Fitting a minibinder to the antirepressor AntA

A methionine lies near the middle of this site on the antirepressor AntA, offering a flexible, oily side chain among leucines, with charged residues around the edges. The binder is a helical protein of 66 residues. All structures and effects here come from computation, with none measured by experiment.

Target sequence: MYKNKMSDNCQSETMASKLLELNALLQMVRRTLDSPDASIYIDEVVRLMNTASEMTVECEHIRQYMDTLIYQQNSKFYAKFNHSSAS

Starting binder: MARRRRSARRRARRRALRRAIRFLLENRSNPRAAERFVKRLIEDFDEDDPEIRELAEEFLRLVRAA

Folding the sequences together gives this model.
């Protein structure tokens, strides 16, 4: 029980941390594209956008994991309730 | 709450910078452009911040190794 709460909280904090990092990375790209010499750095911008795409996949994996934890908690509750009722 | 959010955003900006430095320095087709770009990114940060100084030192090590 305590571990499940800590695990859920840790996954939420990890995703929040990655979303903040993603936002900072995108702001770096935006500032570069706003500059008058942006065309010089197109290859670097593409590399950063690829990194940003990878970060969105990481966040989706965390979201999927959190879904499985919720499902497991619900299954344990119903199993415990049904077992108690049968006894 | 505002102080905790400012700290988290500052840490996130540093992580984003580190990620950018590592990926950009792996670009062998135009290492001088990558170096200029990373230097430009670092200029947006507080040079007195010890963690930013450490990242700048890591950047210099990677440039010299290439």
């Amino acid at each position: 029980m305590y571990k499940n709460k800590m695990s859920d909280n840790c996954q939420s904090e990890t995703m929040a941390s990655k979303l903040l990092e993603l936002n900072a990375l995108l702001q770096m790209v935006r500032r570069t594209l706003d500059s008058p010499d942006a065309s010089i750095y197109i290859d670097e911008v593409v590399r950063l956008m690829n990194t940003a795409s990878e970060m969105t996949v990481e966040c989706e994996h965390i979201r999927q994991y959190m879904d499985t934890l919720i499902y497991q908690q619900n299954s344990k509750f119903y199993a415990k309730f049904n077992h108690s009722s049968a006894s | 709450m505002a102080r905790r959010r400012r700290s988290a955003r500052r840490r996130a900006r540093r992580r984003a910078l580190r990620r950018a430095i590592r990926f950009l320095l792996e670009n062998r087709s135009n290492p001088r452009a990558a170096e200029r770009f990373v230097k430009r990114l670092i200029e947006d940060f507080d040079e007195d911040d010890p963690e930013i100084r450490e990242l700048a030192e890591e950047f210099l090590r990677l440039v010299r190794a290439a």

Target residues are always marked as such, and all others belong to the binder. At the start, R15 and R19 on helix 1 form salt bridges with target E21, while L24 rests against target E44, R47 and L48. Helix 2 adds F37 beside target Y41, and L41 on the methionine, target M28. Each mutant is made from the best design so far, the incumbent, and its substitutions carry forward only if it improves on that design.

Problem: Does R13E make the binder–target association less stable?

Solution: No, association is predicted to become more stable, and the substitution is kept. Both side chains lie against target A24 from helix 1, so the contacts do not explain why reversing the charge helps.

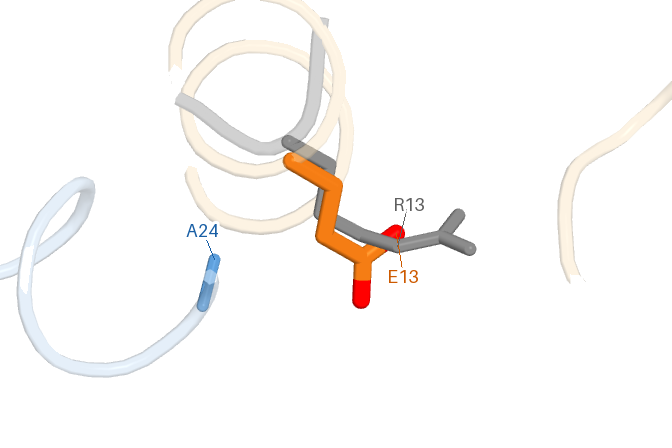
R13E beside target A24, with the old side chain gray, the new one orange and the target's residues blue. The close-ups each come from a single predicted structure, whose polar contacts are dashed; a bond that most other predictions lack is treated as absent in the text.

Problem: Is R28P/D44L/L62R likely to hurt the interaction?

Solution: No, it should help, and all three carry forward. On helix 2, D44 only grazes target R31 in the incumbent, whereas leucine settles against target R31 and T32, plausibly covering their nonpolar parts. Loop position 28 still just brushes target R47, and position 62 on helix 3 has no lasting contact. No single substitution can be credited.

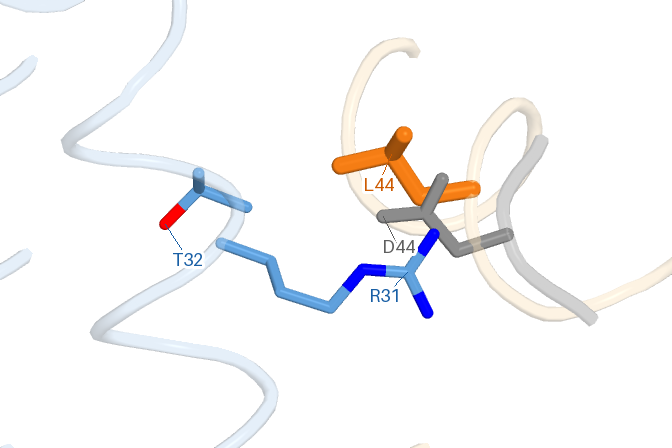
D44L with target R31 and T32.

Problem: Could you check whether R15K/L17I/R40E gives the target a stronger partner than the incumbent?

Solution: No, a far weaker one is predicted, with no reliable binding arrangement. In the incumbent, R15 bonds to target S17 and E21, L17 touches target M28, and R40 pairs with target D37. Glutamate at 40 could repel that aspartate, though the other substitutions may share the blame.

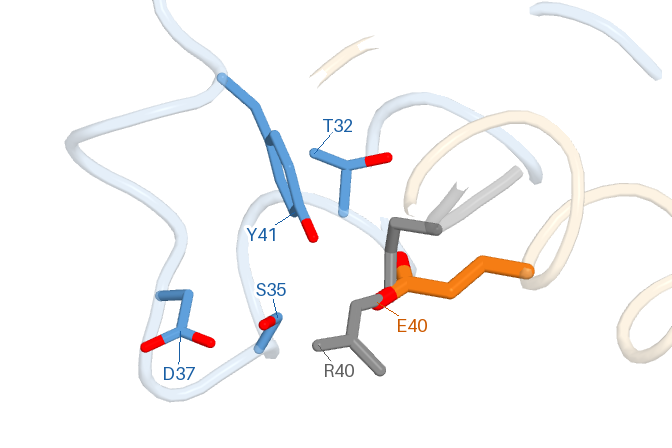
R40E with target T32, S35, D37 and Y41.

Problem: Does F23N make the association less stable?

Solution: Yes, it is predicted to be far less stable, and the binder cannot be placed with confidence. F23 on helix 1 leans on target R47 and L48. A small, polar asparagine probably cannot replace the ring's packing in this design.

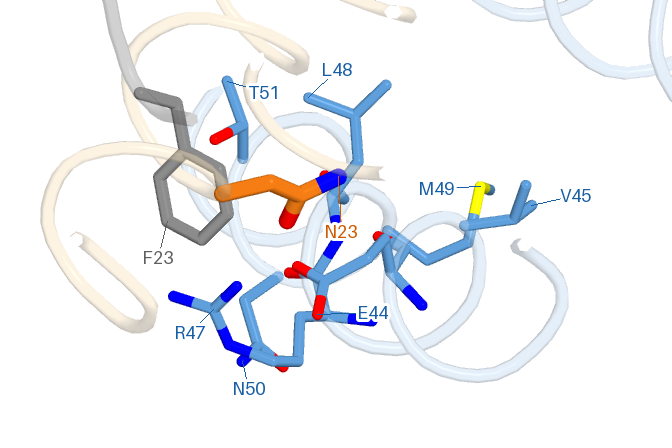
F23N laid onto the earlier design's pose, near target R47, L48 and T51.

Problem: Would you expect A33H/L41Q to hurt the interaction?

Solution: No, it is predicted to help, and this mutant becomes the incumbent. Both positions are on helix 2. A33 touches only target Y41, while histidine also reaches target I40 and hydrogen bonds to its backbone. Q41 keeps leucine's contact with target M28, gives up target T32 and bonds to target R31. Both new side chains combine packing with a hydrogen bond, which may suit this partly polar surface.

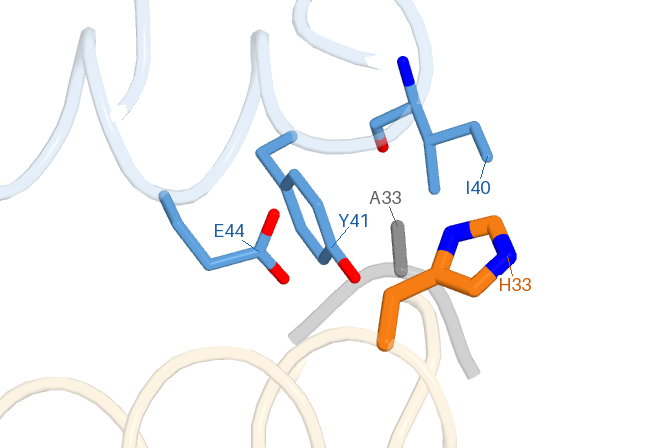
A33H with target I40, Y41 and E44.

Problem: Does A8R/L24Y/E43A give the target a stronger partner?

Solution: No, the modelled partner is much weaker. L24 nestles among target E44, R47 and L48, but tyrosine retains only the glutamate contact. Position 8 still skims target L20 and position 43 stays out of the interface, so a poorly fitting ring at 24 is the likeliest cause.

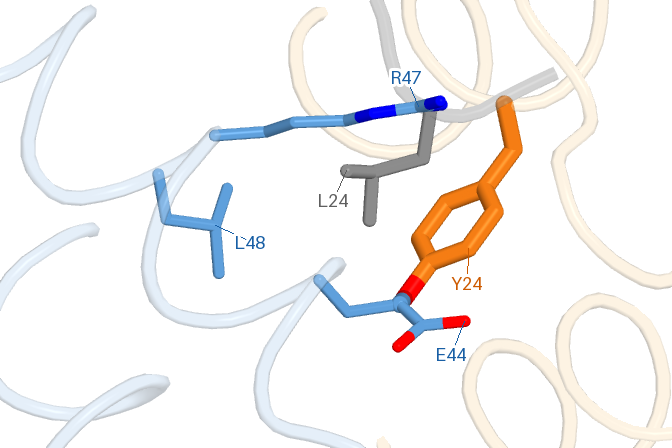
L24Y with target E44, R47 and L48.

Problem: Does A12E/L24K/R36K destabilize the association?

Solution: Yes, predicted stability falls sharply, and no dependable pose emerges. In the incumbent, A12 touches target L20, L24 reaches target L48 beside target R47, and R36 lies on target Y41. Putting charges into the nonpolar contacts at 12 and 24 is plausibly costly, but the effects cannot be separated.

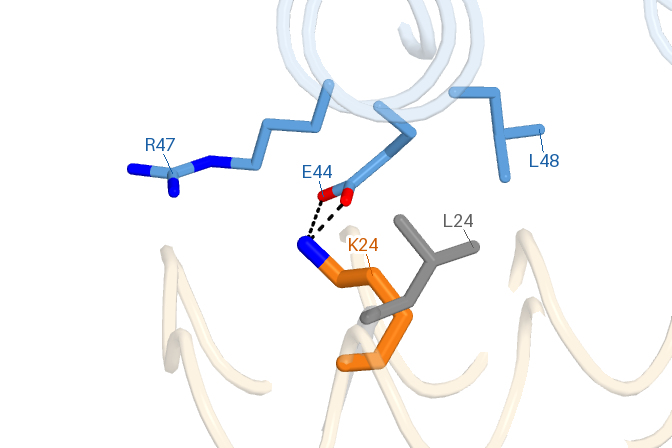
L24K with target E44, R47 and L48.

Problem: Could you say whether F23N/K39R/R62L is likely to hurt the interaction?

Solution: No, it should actually help, and all three are kept, restoring the original leucine at 62. Neither 39 nor 62 makes steady contact with the target. In this incumbent F23 rests on target T51, and asparagine turns that into a hydrogen bond while its backbone still bonds to target R47. F23N alone did badly earlier, when the ring lay on target L48, so its value seems to depend on the surrounding design.

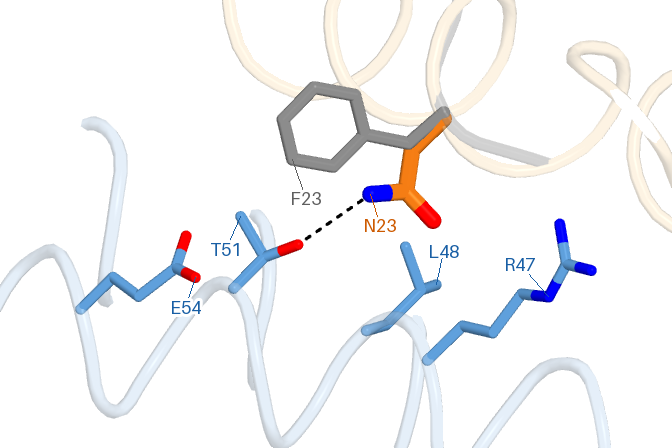
F23N with target R47, L48, T51 and E54.

Problem: Does Q41L make a stronger partner than the incumbent?

Solution: No, a far weaker one is expected, and its placement is uncertain. Leucine cannot supply glutamine's hydrogen bond to target R31, which may now help position helix 2. Earlier designs accommodated leucine here, so this preference also appears to depend on context.

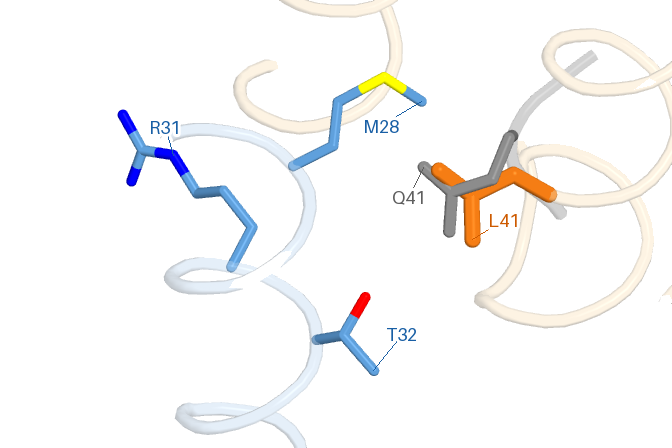
Q41L with target M28, R31 and T32.

Problem: Does A12F/R15S/A34H make the association less stable?

Solution: Yes, it is computed to be much less stable. F12 extends its reach to target S17 and H34 lies against target E44, but the short S15 loses arginine's hydrogen bonding to target S17 and its salt bridge with target E21. H33 also lets go of target I40. Lost bonds and added bulk could both contribute.

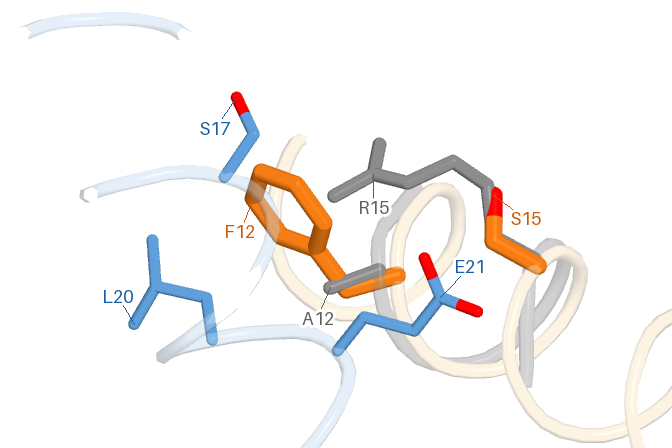
A12F/R15S with target S17, L20 and E21.

Problem: Is R9K/R19A/F37M likely to harm the interaction?

Solution: No, it is predicted to stay about the same, so the incumbent remains. K9 hardly reaches the target. A19 gives up the salt bridge with target E21 and packing against target T51 and M55, but also removes a positive charge near target K18, which may compensate. M37 keeps target T32, Y41 and E44 while losing target M28 and L48.

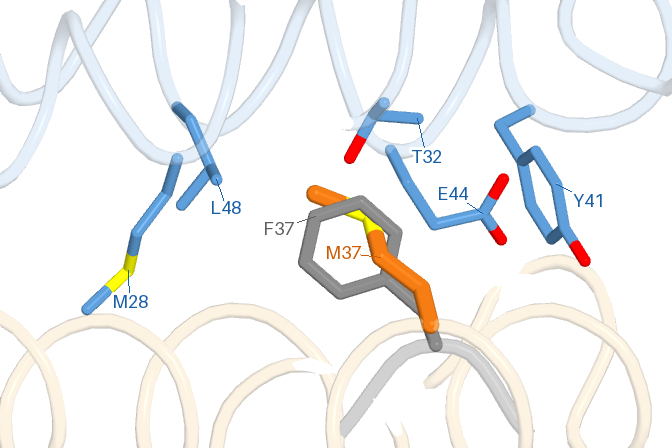
F37M with target M28, T32, Y41, E44 and L48.

Problem: Can you tell whether R15L/H33R/A34K gives the target a stronger partner?

Solution: No, the prediction is a much weaker one. L15 touches target E21 without arginine's polar bonds. R33 trades histidine's hold on target I40 for salt bridges with target D43 and E44, and position 34 loses its backbone bond to target E44. The new charge pairs apparently cannot cover the losses.

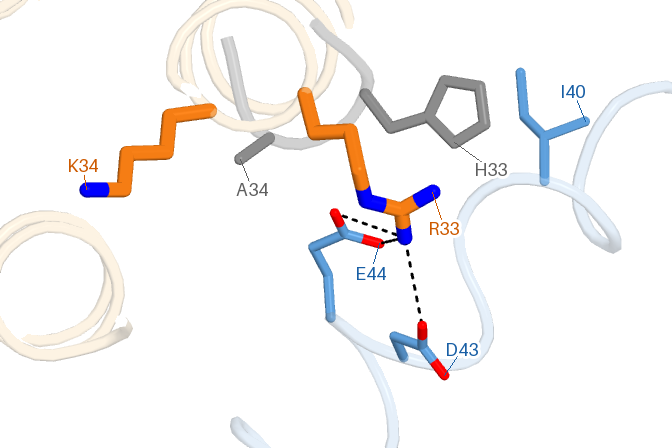
H33R/A34K with target I40, D43 and E44.

Problem: Does A8R/L24F lower the stability of the complex?

Solution: Yes, modelled stability drops a long way. Position 8 remains marginal, and F24 touches the same target residues as leucine. Elsewhere, however, A20 leaves target M28, S29 loses its bond to target D43, and R40 loses its bond to target Y41. The larger ring may disturb how the binder sits.

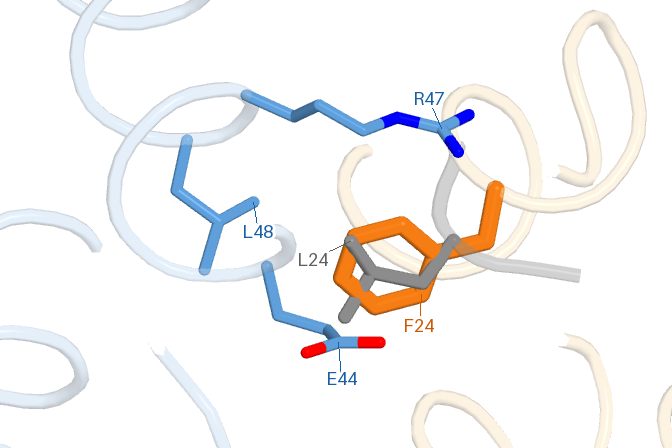
L24F with target E44, R47 and L48.

Problem: Would N23R/N27V/P28L be likely to hurt the interaction?

Solution: Yes, it is predicted to hurt badly. N23 and loop residue N27 normally bond through their backbones to target R47. In the mutant the binder shifts: R23 pairs with target E21 close to the positive target K18, V27 and L28 lie against target R47, and R15 loses target S17. The new arginine may pull helix 1 out of place, though it is not tested alone.

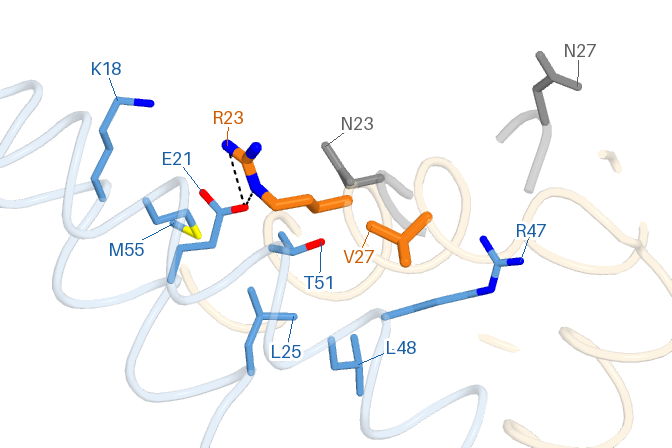
N23R/N27V, with the old binder laid onto the new pose, near target K18, E21, R47, T51 and M55.

Problem: Does L24F/P28K offer the target a stronger partner?

Solution: No, a far weaker one is computed. F24 and K28 both lose touch with target R47, and the backbones of N23 and N27 stop bonding to it, although S29 gains a bond there. The ring at 24 is again a reasonable suspect.

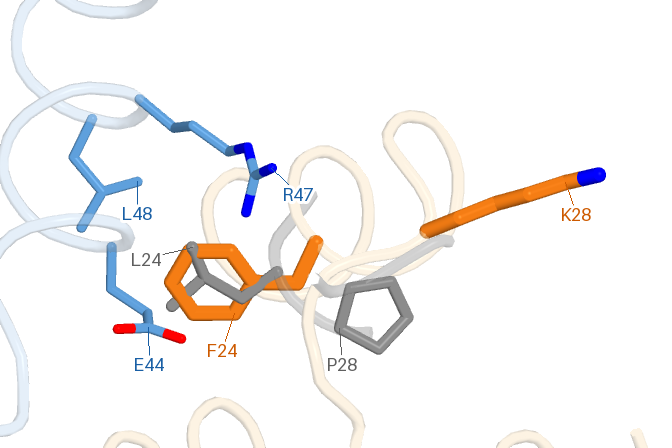
L24F/P28K with target E44, R47 and L48.

Problem: Does R15Y/R19V/N27E make the association less stable?

Solution: No, predicted stability is about the same, and the incumbent stays. The salt bridges to target E21 disappear, but Y15 lies against target E21 and M55, and V19 against target L25 and T51. E27 preserves the backbone bond to target R47. Packing seems able to stand in for charge pairing here.

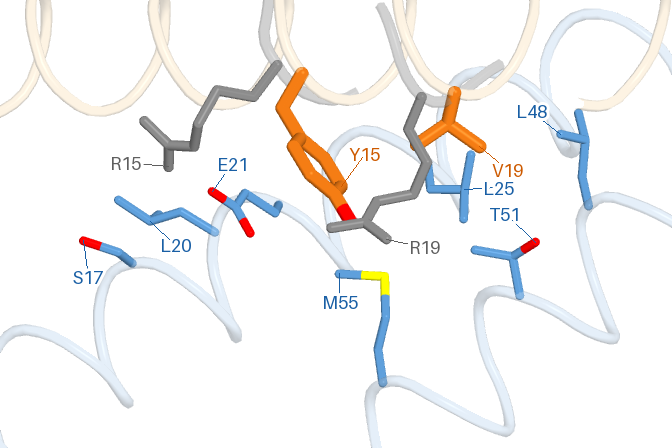
R15Y/R19V with target S17, E21, L25, T51 and M55.

Problem: Is L24F on its own likely to hurt the interaction?

Solution: Yes, it is expected to hurt severely. Phenylalanine still meets target E44, R47 and L48, yet A20 again parts from target M28, and S29 and R40 lose their bonds to target D43 and Y41, respectively. This substitution is enough to do the damage, probably because the space fits leucine's branched shape better than a broad ring.

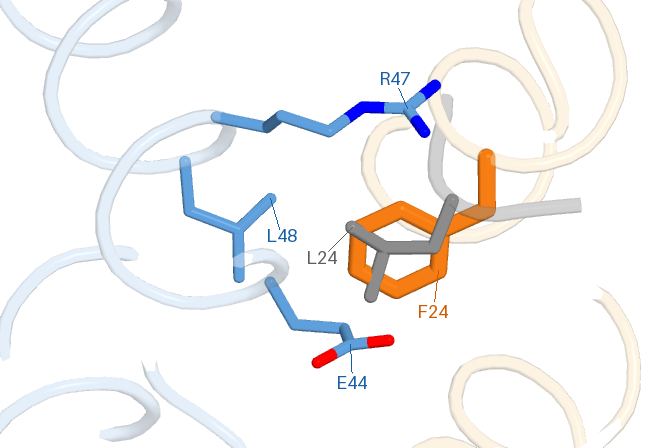
L24F with target E44, R47 and L48.

Problem: Could you judge whether L24F/P28K/R40E makes a stronger partner?

Solution: No, it makes a much weaker one in the prediction. Positions 24 and 28 again lose target R47. E40 keeps a hydrogen bond to target Y41, but places a negative charge by target D37, where arginine makes a salt bridge. With L24F present, the cost of that reversal is unknown.

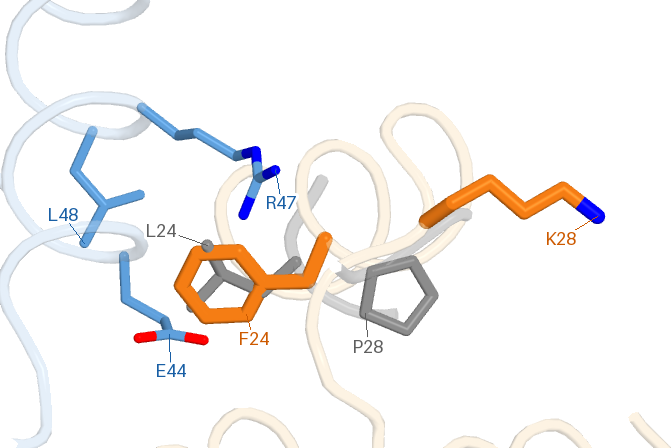
L24F/P28K with target E44, R47 and L48.

Problem: Does R9N/R19K/L44K leave the association less stable?

Solution: No, computed stability is roughly unchanged, and the mutant is not adopted. N9 only brushes target L20, and K19 keeps arginine's contacts with target E21, T51 and M55. Like leucine, K44 lies against target R31, its hydrocarbon stem perhaps preserving enough packing to offset the like charges.

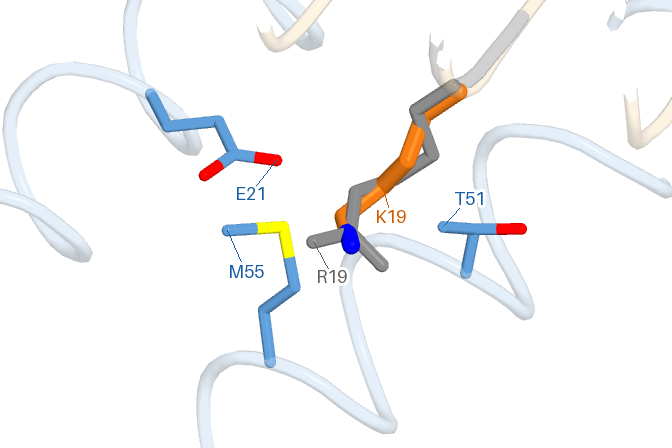
R19K with target E21, T51 and M55.

The best design is the eighth mutant, which carries R13E/F23N/R28P/A33H/K39R/L41Q/D44L and is predicted to bind far better than the start, with a confidently modelled interface.

Final binder: MARRRRSARRRAERRALRRAIRNLLENPSNPRHAERFVRRQIELFDEDDPEIRELAEEFLRLVRAA

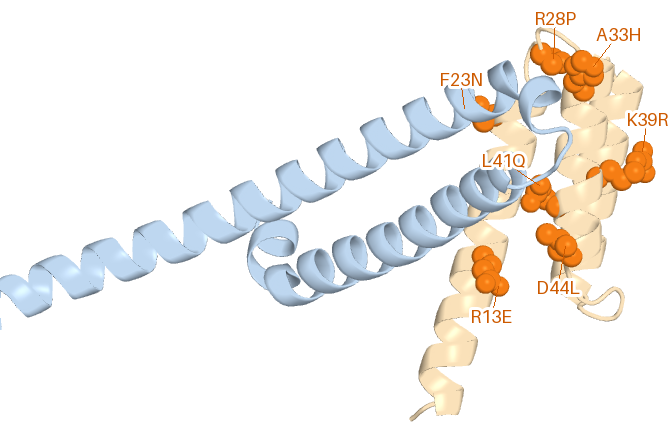
The final complex, with the target pale blue, the binder pale orange and side chains that differ from the start as orange spheres.

The predictions favor a binder that covers the target's nonpolar center and makes hydrogen bonds around it. The clearest preferences are leucine at 24, against target E44, R47 and L48, and, in the final setting, glutamine at 41, between target M28 and R31. Small A16 and A20 and the larger F37 fill out the center. H33 at target I40, N23 at target T51 and L44 at target R31 each arrive in an improved mutant, though never alone, and asparagine at 23 suits only the later design.

Near target E21, the predictions favor a large residue at 15, either arginine or, alongside V19 and E27, tyrosine. Position 19 is permissive, and methionine at 37 and lysine at 44 are tolerated in the combinations tried. Above all, the predictions argue against an aromatic ring at 24 and a return to leucine at 41. With less certainty, since these come with other substitutions, they also discourage a charge at 24, arginine at 23 and an acid at 40 facing target D37.